# Substitutions in a nanobody against a Bacillaceae DUF3219 protein

The target was a DUF3219 domain-containing protein from Bacillaceae.

Target sequence: MNTEVWLNKVPIKVFNYKEILDVDAKTLKSVTFDFEVRSEEYHTITTLLYDRTFDVNIPSRQRSFQGEIYNYSTSITNLYEKNQVGIFHLELREIK

Starting nanobody, numbered sequentially rather than by an antibody scheme: EVQLVESGGGLVQAGGSLRLSCVASGITISGGVLAWYRQPPGNERDWVATIYGDRTSYADSVKGRFTVSRDNAKNTLYLQMNSLEPEDTATYYCWDRSNKIWGQGTLVTVSS

Computed backbone of the complex, before any changes:
Amino acid sequence: MNTEVWLNKVPIKVFNYKEILDVDAKTLKSVTFDFEVRSEEYHTITTLLYDRTFDVNIPSRQRSFQGEIYNYSTSITNLYEKNQVGIFHLELREIK
Amino acid sequence: EVQLVESGGGLVQAGGSLRLSCVASGITISGGVLAWYRQPPGNERDWVATIYGDRTSYADSVKGRFTVSRDNAKNTLYLQMNSLEPEDTATYYCWDRSNKIWGQGTLVTVSS
């Protein structure tokens, strides 16, 4: 199911969105998701992620928190060719 | 050199509409993150809306009333403001996140 995540107000279309709850089964611990990044967007996205911490909003879930990157991976096949699309996987942990 | 120039501000009655423009020069705006902010008199700048690709995000106070868009052929960012309220009175600025460049602002005054 596709949804939207805002990182510092930047709206990103994500898929495979999942929430991980803390041991109390009520408090959010982290979120994970994937998103596509086109060749021409790569610099913009990597620059955004370099901040490592974000105001995170997921409007469809009414989630709003400060998040930090806990895990980060990419599936990039050929960055040098025009019209390529990479897949970024991101896990953001809530900063308490 | 990158420059952003806003226009389209003015005096409008509550319930009215206004469209702001922000013309970019020195860069193309496709692929970047662009935003509108506003500064009410005597206050700090508040976020209004962001556009990235074909995705948009809005502050709760303007959602459903304002629409951000861009025309890549004209290198121009727009803000369509409908159902204006006196609380929307502010100087409106466009912002390019990638270059960290602000425009000089355009004043919107909404009278009751």

All the structures and binding effects described here were predicted by computer, and none was measured.

Variant 1. S57W replaced a serine in the binder's CDR2 that lay against target Trp6 and Pro11 and hydrogen-bonded to the backbone of target Lys9. Where this substitution was made, predicted affinity dropped steeply. No reliable binding pose emerged, perhaps because tryptophan was too bulky to sit so close to the target's backbone and lacked serine's hydroxyl. The starting design remained the parent, the sequence on which the next variant was built.

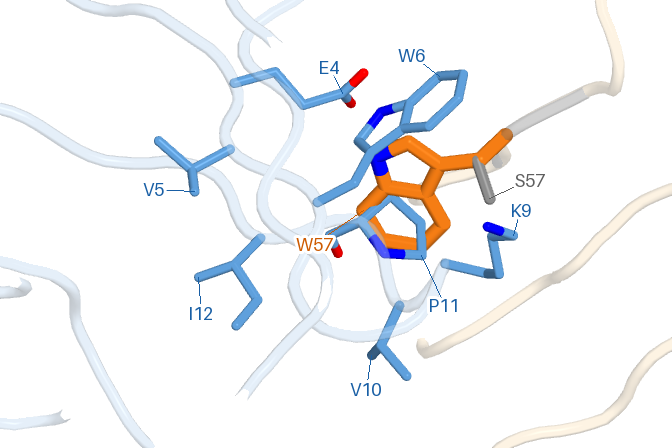
S57W laid onto the parent's pose, with the old side chain in gray, the new one in orange and target residues, including Trp6, Lys9 and Pro11, in blue. Throughout, dashed lines are the polar contacts of just the one model drawn; the description keeps to bonds found in a majority of the models.

Variant 2. R55P put proline in place of a CDR2 arginine that rested on target Pro11 and Lys13. Computed affinity showed no real departure from the parent, which was kept. The proline touched target Glu4 and Pro11, and binder Tyr52 picked up target Ile12. A long, positively charged side chain seemed dispensable here.

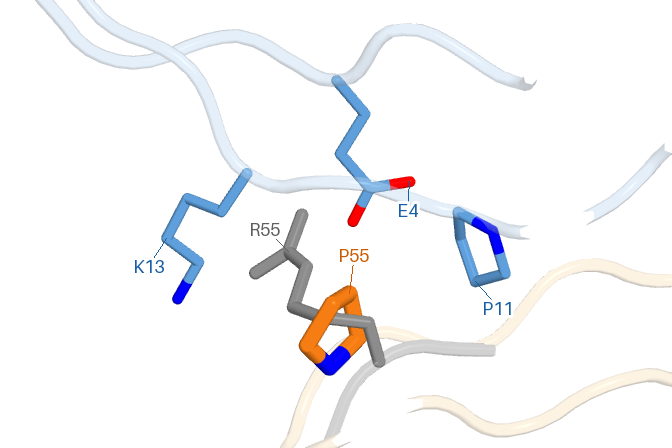
R55P beside target Glu4, Pro11 and Lys13.

Variant 3. G31Y added an aromatic side chain in CDR1, where glycine had offered only a backbone hydrogen bond to target Thr44. Carrying it, the binder was predicted to interact more strongly than the parent did. Tyr31 kept the bond and also lay against Glu40 and Glu41 on the target's helix, so the gain probably came from covering more surface. This variant became the parent.

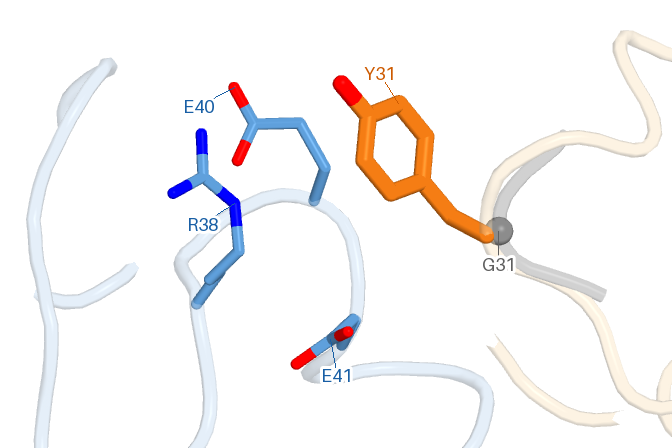
G31Y with target Arg38, Glu40 and Glu41.

Variant 4. S98F changed a CDR3 serine that only grazed target Thr44 and Thr47. The sequence containing it was predicted to bind far more loosely and was set aside. Phe98 settled against Thr47, but the binder shifted. Although its Tyr52 and Arg55 found new contacts, its Tyr31 lost hold of target Glu40, Glu41 and Thr44. Making room for the ring apparently cost more than it returned.

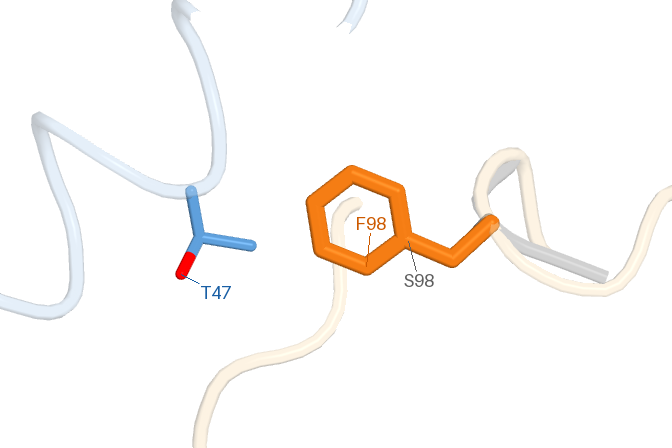
S98F near target Thr47, with the parent laid onto the new pose.

Variant 5. Y31G/S57L removed the tyrosine that covered target Glu40 and Glu41 and put leucine in place of the serine bonded to the target's Lys9 backbone. With these modifications, modelled affinity fell sharply, and no dependable pose was found. The sequence amounted to the starting design plus S57L, so the lost pose pointed to the leucine, which is larger than serine and has no hydroxyl. Neither substitution was kept.

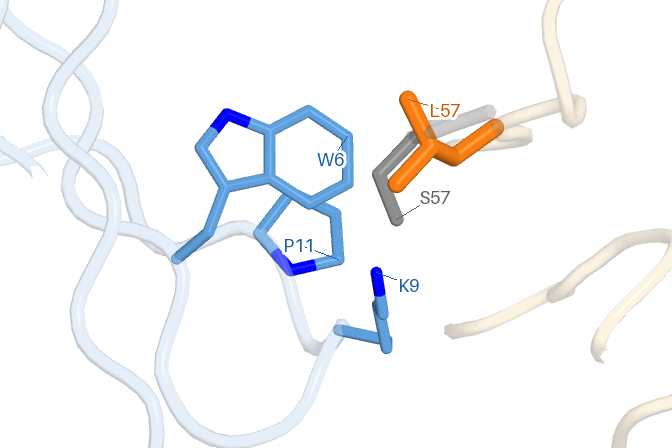
The S57L substitution with target Trp6, Lys9 and Pro11.

Variant 6. G53S gave a small polar side chain to a CDR2 position that had no consistent contact with the target. With serine there, predicted affinity climbed. Ser53 formed a hydrogen bond to target Glu41, a likely source of the gain, since a hydroxyl is a good donor for a carboxylate and needs little room. The new parent carried G31Y/G53S.

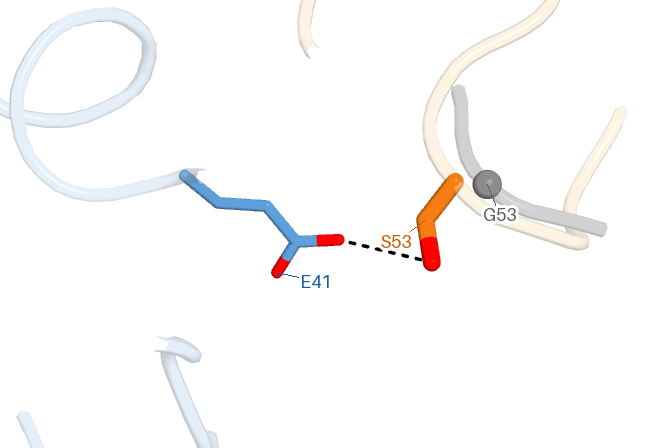
G53S next to target Glu41.

Variant 7. Y31N/R55K altered both CDR1 and CDR2. In this parent, Tyr31 touched target Glu40 and made its backbone bond to Thr44, while Arg55 lay on target Pro11 and Lys13 and formed a salt bridge with Glu4. The affinity prediction was a decline, so the parent stayed. Asn31 retained the tyrosine's contacts, but Lys55 lost the salt bridge and placed its positive charge near that of target Lys13. Either the smaller surface at 31 or the altered charge pairing at 55 could have been responsible.

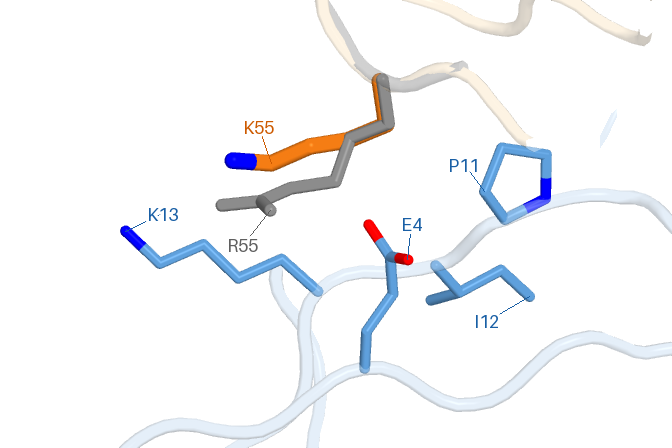
The R55K substitution among target Glu4, Pro11, Ile12 and Lys13.

Variant 8. T56M lengthened a CDR2 residue that only brushed target Glu4 and Pro11. With methionine, the binder formed an interaction whose computed strength roughly matched the parent's. Met56 remained just as marginal to the interface, which suggested that the extra length found nothing useful to cover. It was not carried forward.

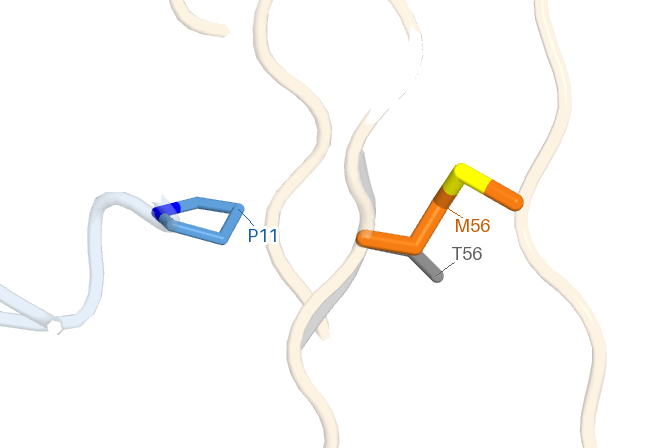
T56M near target Pro11.

Variant 9. S57T added a methyl group to the serine that sat against target Trp6 and Pro11 and bonded to the Lys9 backbone. The resulting sequence was expected to bind more loosely and was dropped. Thr57 preserved those interactions, but contacts around it rearranged. Some were gained, while binder Trp47 lost target Trp6, binder Thr50 lost Pro11, and binder Ser53 lost its bond to Glu41. Even a small branch seemed enough to disturb the fit.

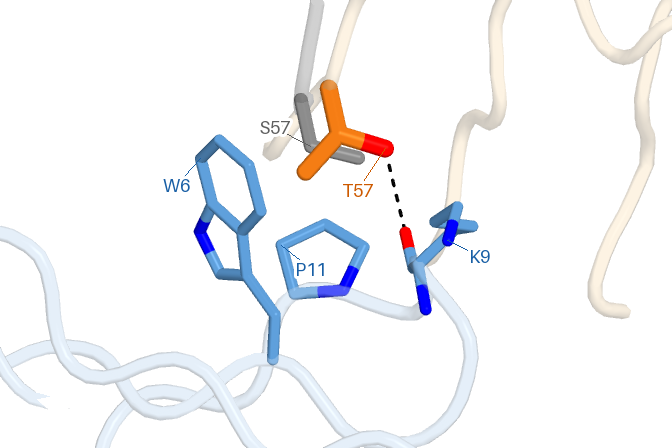
S57T with target Trp6, Lys9 and Pro11.

Variant 10. S57Y exchanged the same serine, between target Trp6, Lys9 and Pro11, for tyrosine. Through this change, predicted affinity fell a long way, and the binder could not be placed with confidence. Tyrosine has a hydroxyl too, but at the far end of a large ring, presumably much too far out to stand in for serine's. The parent was retained.

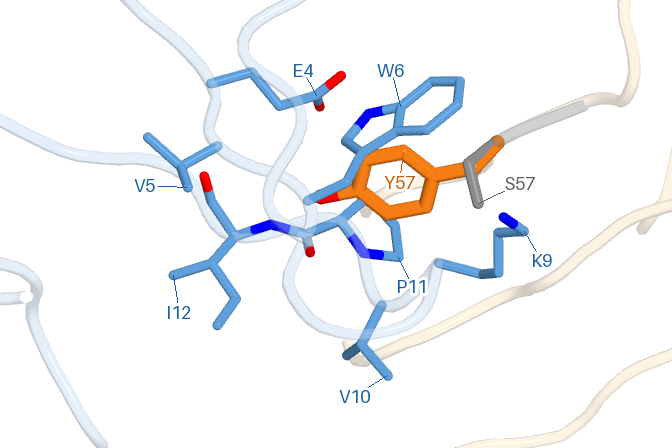
S57Y laid onto the parent's pose, with target residues including Trp6, Lys9, Val10 and Pro11.

Variant 11. S57D brought a short, negatively charged side chain to the site of serine's bond with the target's Lys9 backbone. Where aspartate was introduced, modelled affinity plunged, leaving no credible pose, and the variant was discarded. A likely reason was that a carboxylate cannot donate a hydrogen bond and is costly to strip of water beside the nonpolar rings of target Trp6 and Pro11.

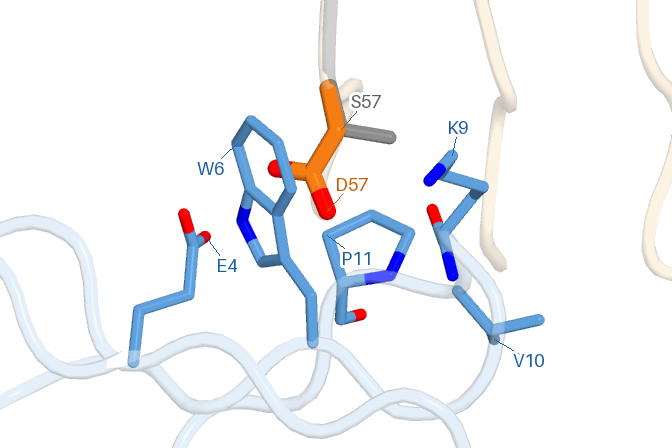
S57D laid onto the parent's pose, with target Glu4, Trp6, Lys9, Val10 and Pro11.

Variant 12. S57Y/Y58S swapped two CDR2 neighbors, the serine bonded to target Lys9 and a tyrosine that only skimmed target Trp6. The computed result was a large decline from the parent, again without a trustworthy pose. S57Y alone had done the same, so shrinking the adjacent residue evidently offered no rescue. The effect of Y58S by itself remained unknown, and the pair was left behind.

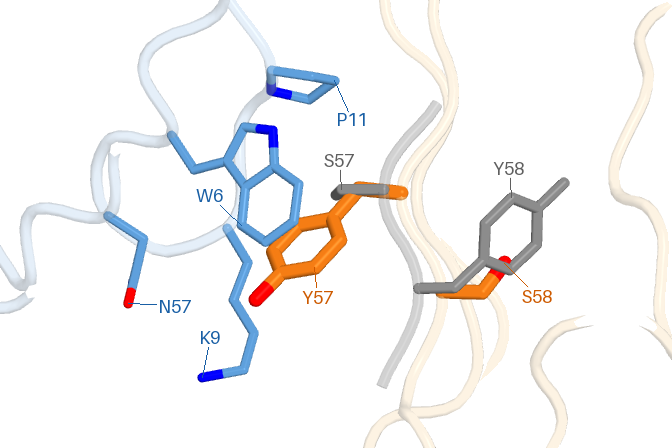
S57Y/Y58S with target Trp6, Lys9, Pro11 and Asn57.

Variant 13. Y52D replaced a CDR2 tyrosine that nestled against target Val10, Glu41, Thr44 and Ile45 and hydrogen-bonded to Glu41. Carrying aspartate, the binder had a far weaker predicted interaction than the parent, and no pose could be assigned reliably. The substitution probably emptied a largely nonpolar contact while bringing a negative charge toward Glu41. Tyr52 stayed.

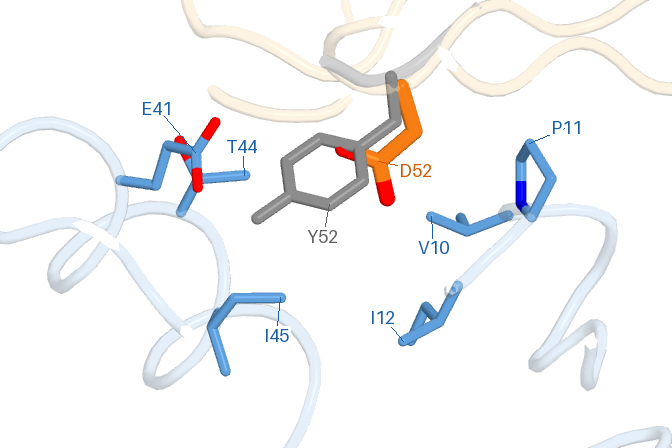
Y52D laid onto the parent's pose, with target residues including Val10, Glu41, Thr44 and Ile45.

Variant 14. Y52W put a larger aromatic in place of that tyrosine, which spanned target Val10 and the helix around Glu41. The sequence containing it bound less tightly in the prediction and was not adopted. Trp52 still touched target Val10, Glu41 and Ile45 and also reached Ile12, but it gave up Thr44 and the hydrogen bond to Glu41. A ring alone appeared to do only part of tyrosine's job.

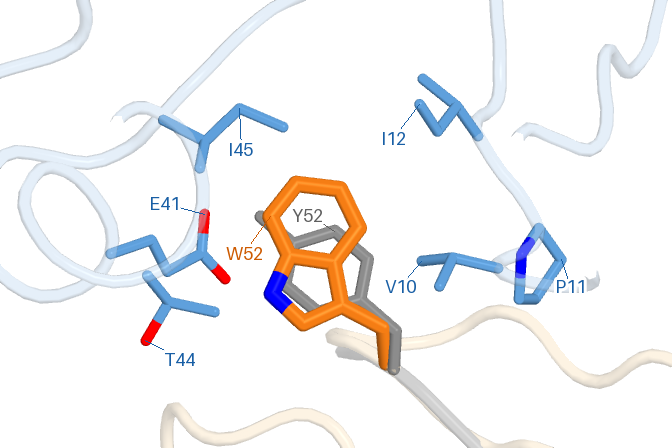
Y52W among target Val10, Pro11, Ile12, Glu41, Thr44 and Ile45.

Variant 15. Y31K placed lysine where tyrosine had leaned on target Glu40 and made a backbone bond to Thr44. With the binder modified this way, its expected affinity fell heavily, and the parent stood. Lys31 kept both interactions, and binder Arg55 added target Ile12, so the contacts did not explain the loss. Notably, a positive charge next to Glu40 produced no salt bridge in the model.

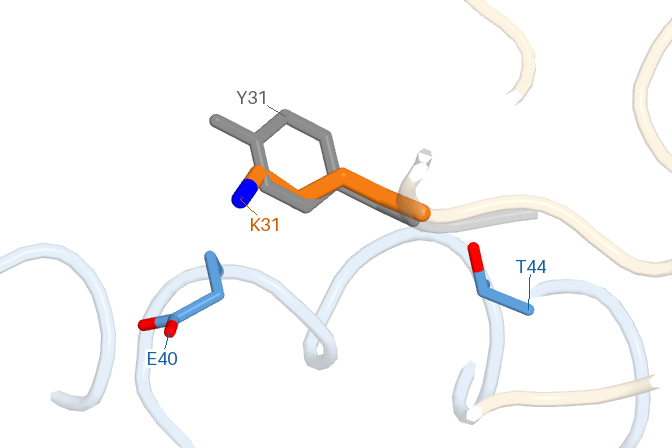
Y31K beside target Glu40 and Thr44.

Variant 16. R55W exchanged the arginine that paired with target Glu4 and rested on Pro11 and Lys13 for tryptophan. With this substitution, predicted affinity was essentially preserved. Trp55 still covered Pro11 and Lys13, and binder Ser53 gained a hydrogen bond to target Arg38. The lost salt bridge may have been worth little, or the new bond may have offset it. The parent kept its arginine.

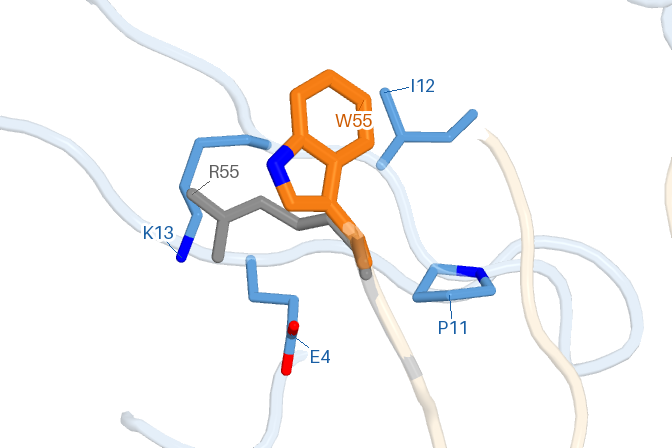
R55W with target Glu4, Pro11, Ile12 and Lys13.

Variant 17. R55Y/S57I changed two residues that touched target Pro11, the arginine paired with Glu4 and the serine bonded to the Lys9 backbone. The affinity prediction showed a steep decline from the parent, with no convincing pose, and neither substitution was kept. Neither had been tried alone, though isoleucine was the likelier cause, given how tolerant position 55 had been and how sensitive position 57 was.

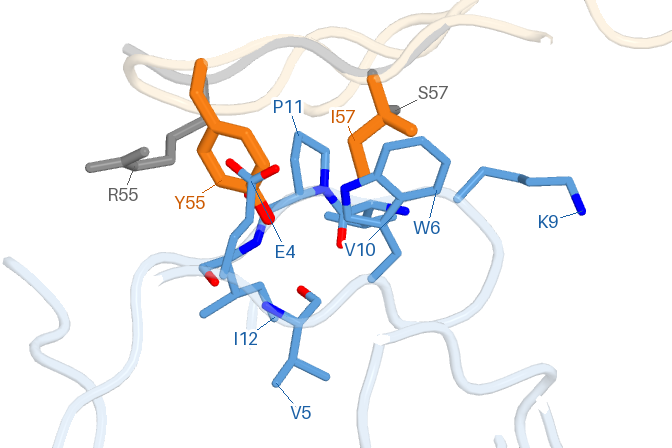
R55Y/S57I laid onto the parent's pose, with target residues including Glu4, Trp6, Lys9 and Pro11.

Variant 18. Y52T put a small hydroxyl-bearing residue in place of the tyrosine that contacted target Val10, Glu41, Thr44 and Ile45. Carrying threonine, the binder was modelled to interact far more weakly than the parent, which stayed. Thr52 reached only Val10 and Thr44, and binder Tyr31, Thr50 and Ser53 lost contacts as well. Binder Asp54 gained a salt bridge to target Arg38 but came close to the similarly charged Glu41. The tyrosine seemed to support the fit of its neighbors along with its own.

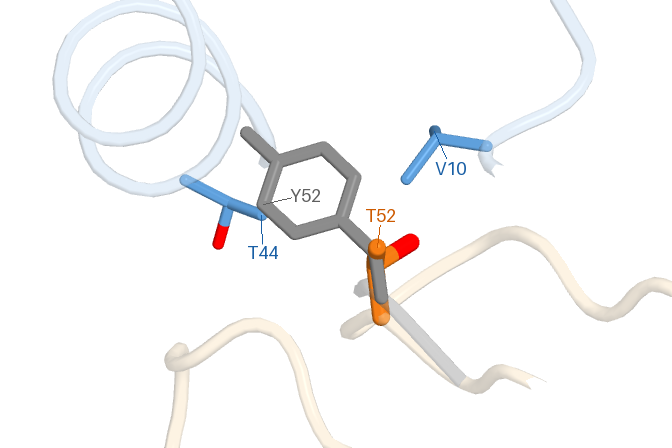
Y52T near target Val10 and Thr44, with the parent laid onto the new pose.

Variant 19. V33I/T56V enlarged a CDR1 valine that touched target Val10 and removed the hydroxyl from the CDR2 threonine that brushed target Glu4 and Pro11. The sequence containing both was predicted to bind more tightly, and both were kept. Ile33 held on to Val10 and extended to target Thr44 and Leu48, binder Thr50 gained Val10, and Val56 only grazed Pro11. Fuller nonpolar packing at 33 was a plausible explanation, but no variant separated the two substitutions.

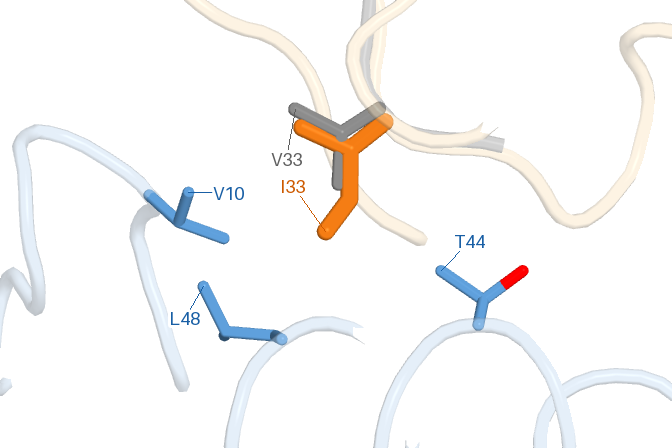
The V33I substitution with target Val10, Thr44 and Leu48.

That last variant was the best overall, differing from the start by G31Y/V33I/G53S/T56V. Its predicted binding was far better than the starting design's, and its interface was modelled with confidence.

Final sequence: EVQLVESGGGLVQAGGSLRLSCVASGITISYGILAWYRQPPGNERDWVATIYSDRVSYADSVKGRFTVSRDNAKNTLYLQMNSLEPEDTATYYCWDRSNKIWGQGTLVTVSS

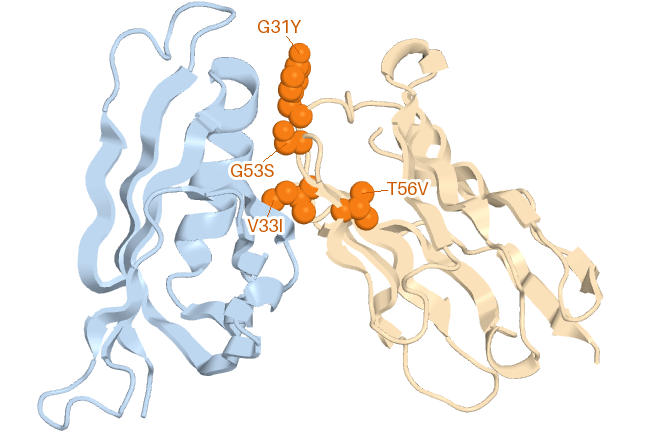
The whole final complex, with the target in pale blue, the binder in pale orange and the side chains that differ from the start as orange spheres.

The predictions favored a binder that joined two parts of the target, the strands and loop from Glu4 to Lys13 and the helix from Glu40 to Asp51. Between them, binder position 52 did best as tyrosine, whose ring spanned target Val10 and the helix and whose hydroxyl suited Glu41. Isoleucine at binder position 33 crossed the same gap, though its benefit was seen only together with Val56. Along the helix, the models preferred tyrosine at binder position 31 to cover Glu40 and Glu41, and serine at 53 to hydrogen-bond with Glu41.

On the other side, the predictions called for serine at binder position 57, small enough to fit against target Trp6 and Pro11 while bonding to the Lys9 backbone. Binder positions 55 and 56 were more forgiving, accepting proline or tryptophan at the first and methionine at the second. The binder's Trp47 and Thr50 also packed around the target's loop, and its Arg97 lay on target Leu48 and paired with Asp51, but these were never varied.

The changes the predictions advised against were anything larger than serine at 57, any of the tested replacements for Tyr52 (especially the small ones), lysine at 31 and phenylalanine at 98. They favored adding packing or a hydrogen bond around the existing contacts while leaving the binder's Tyr52 and Ser57 in place.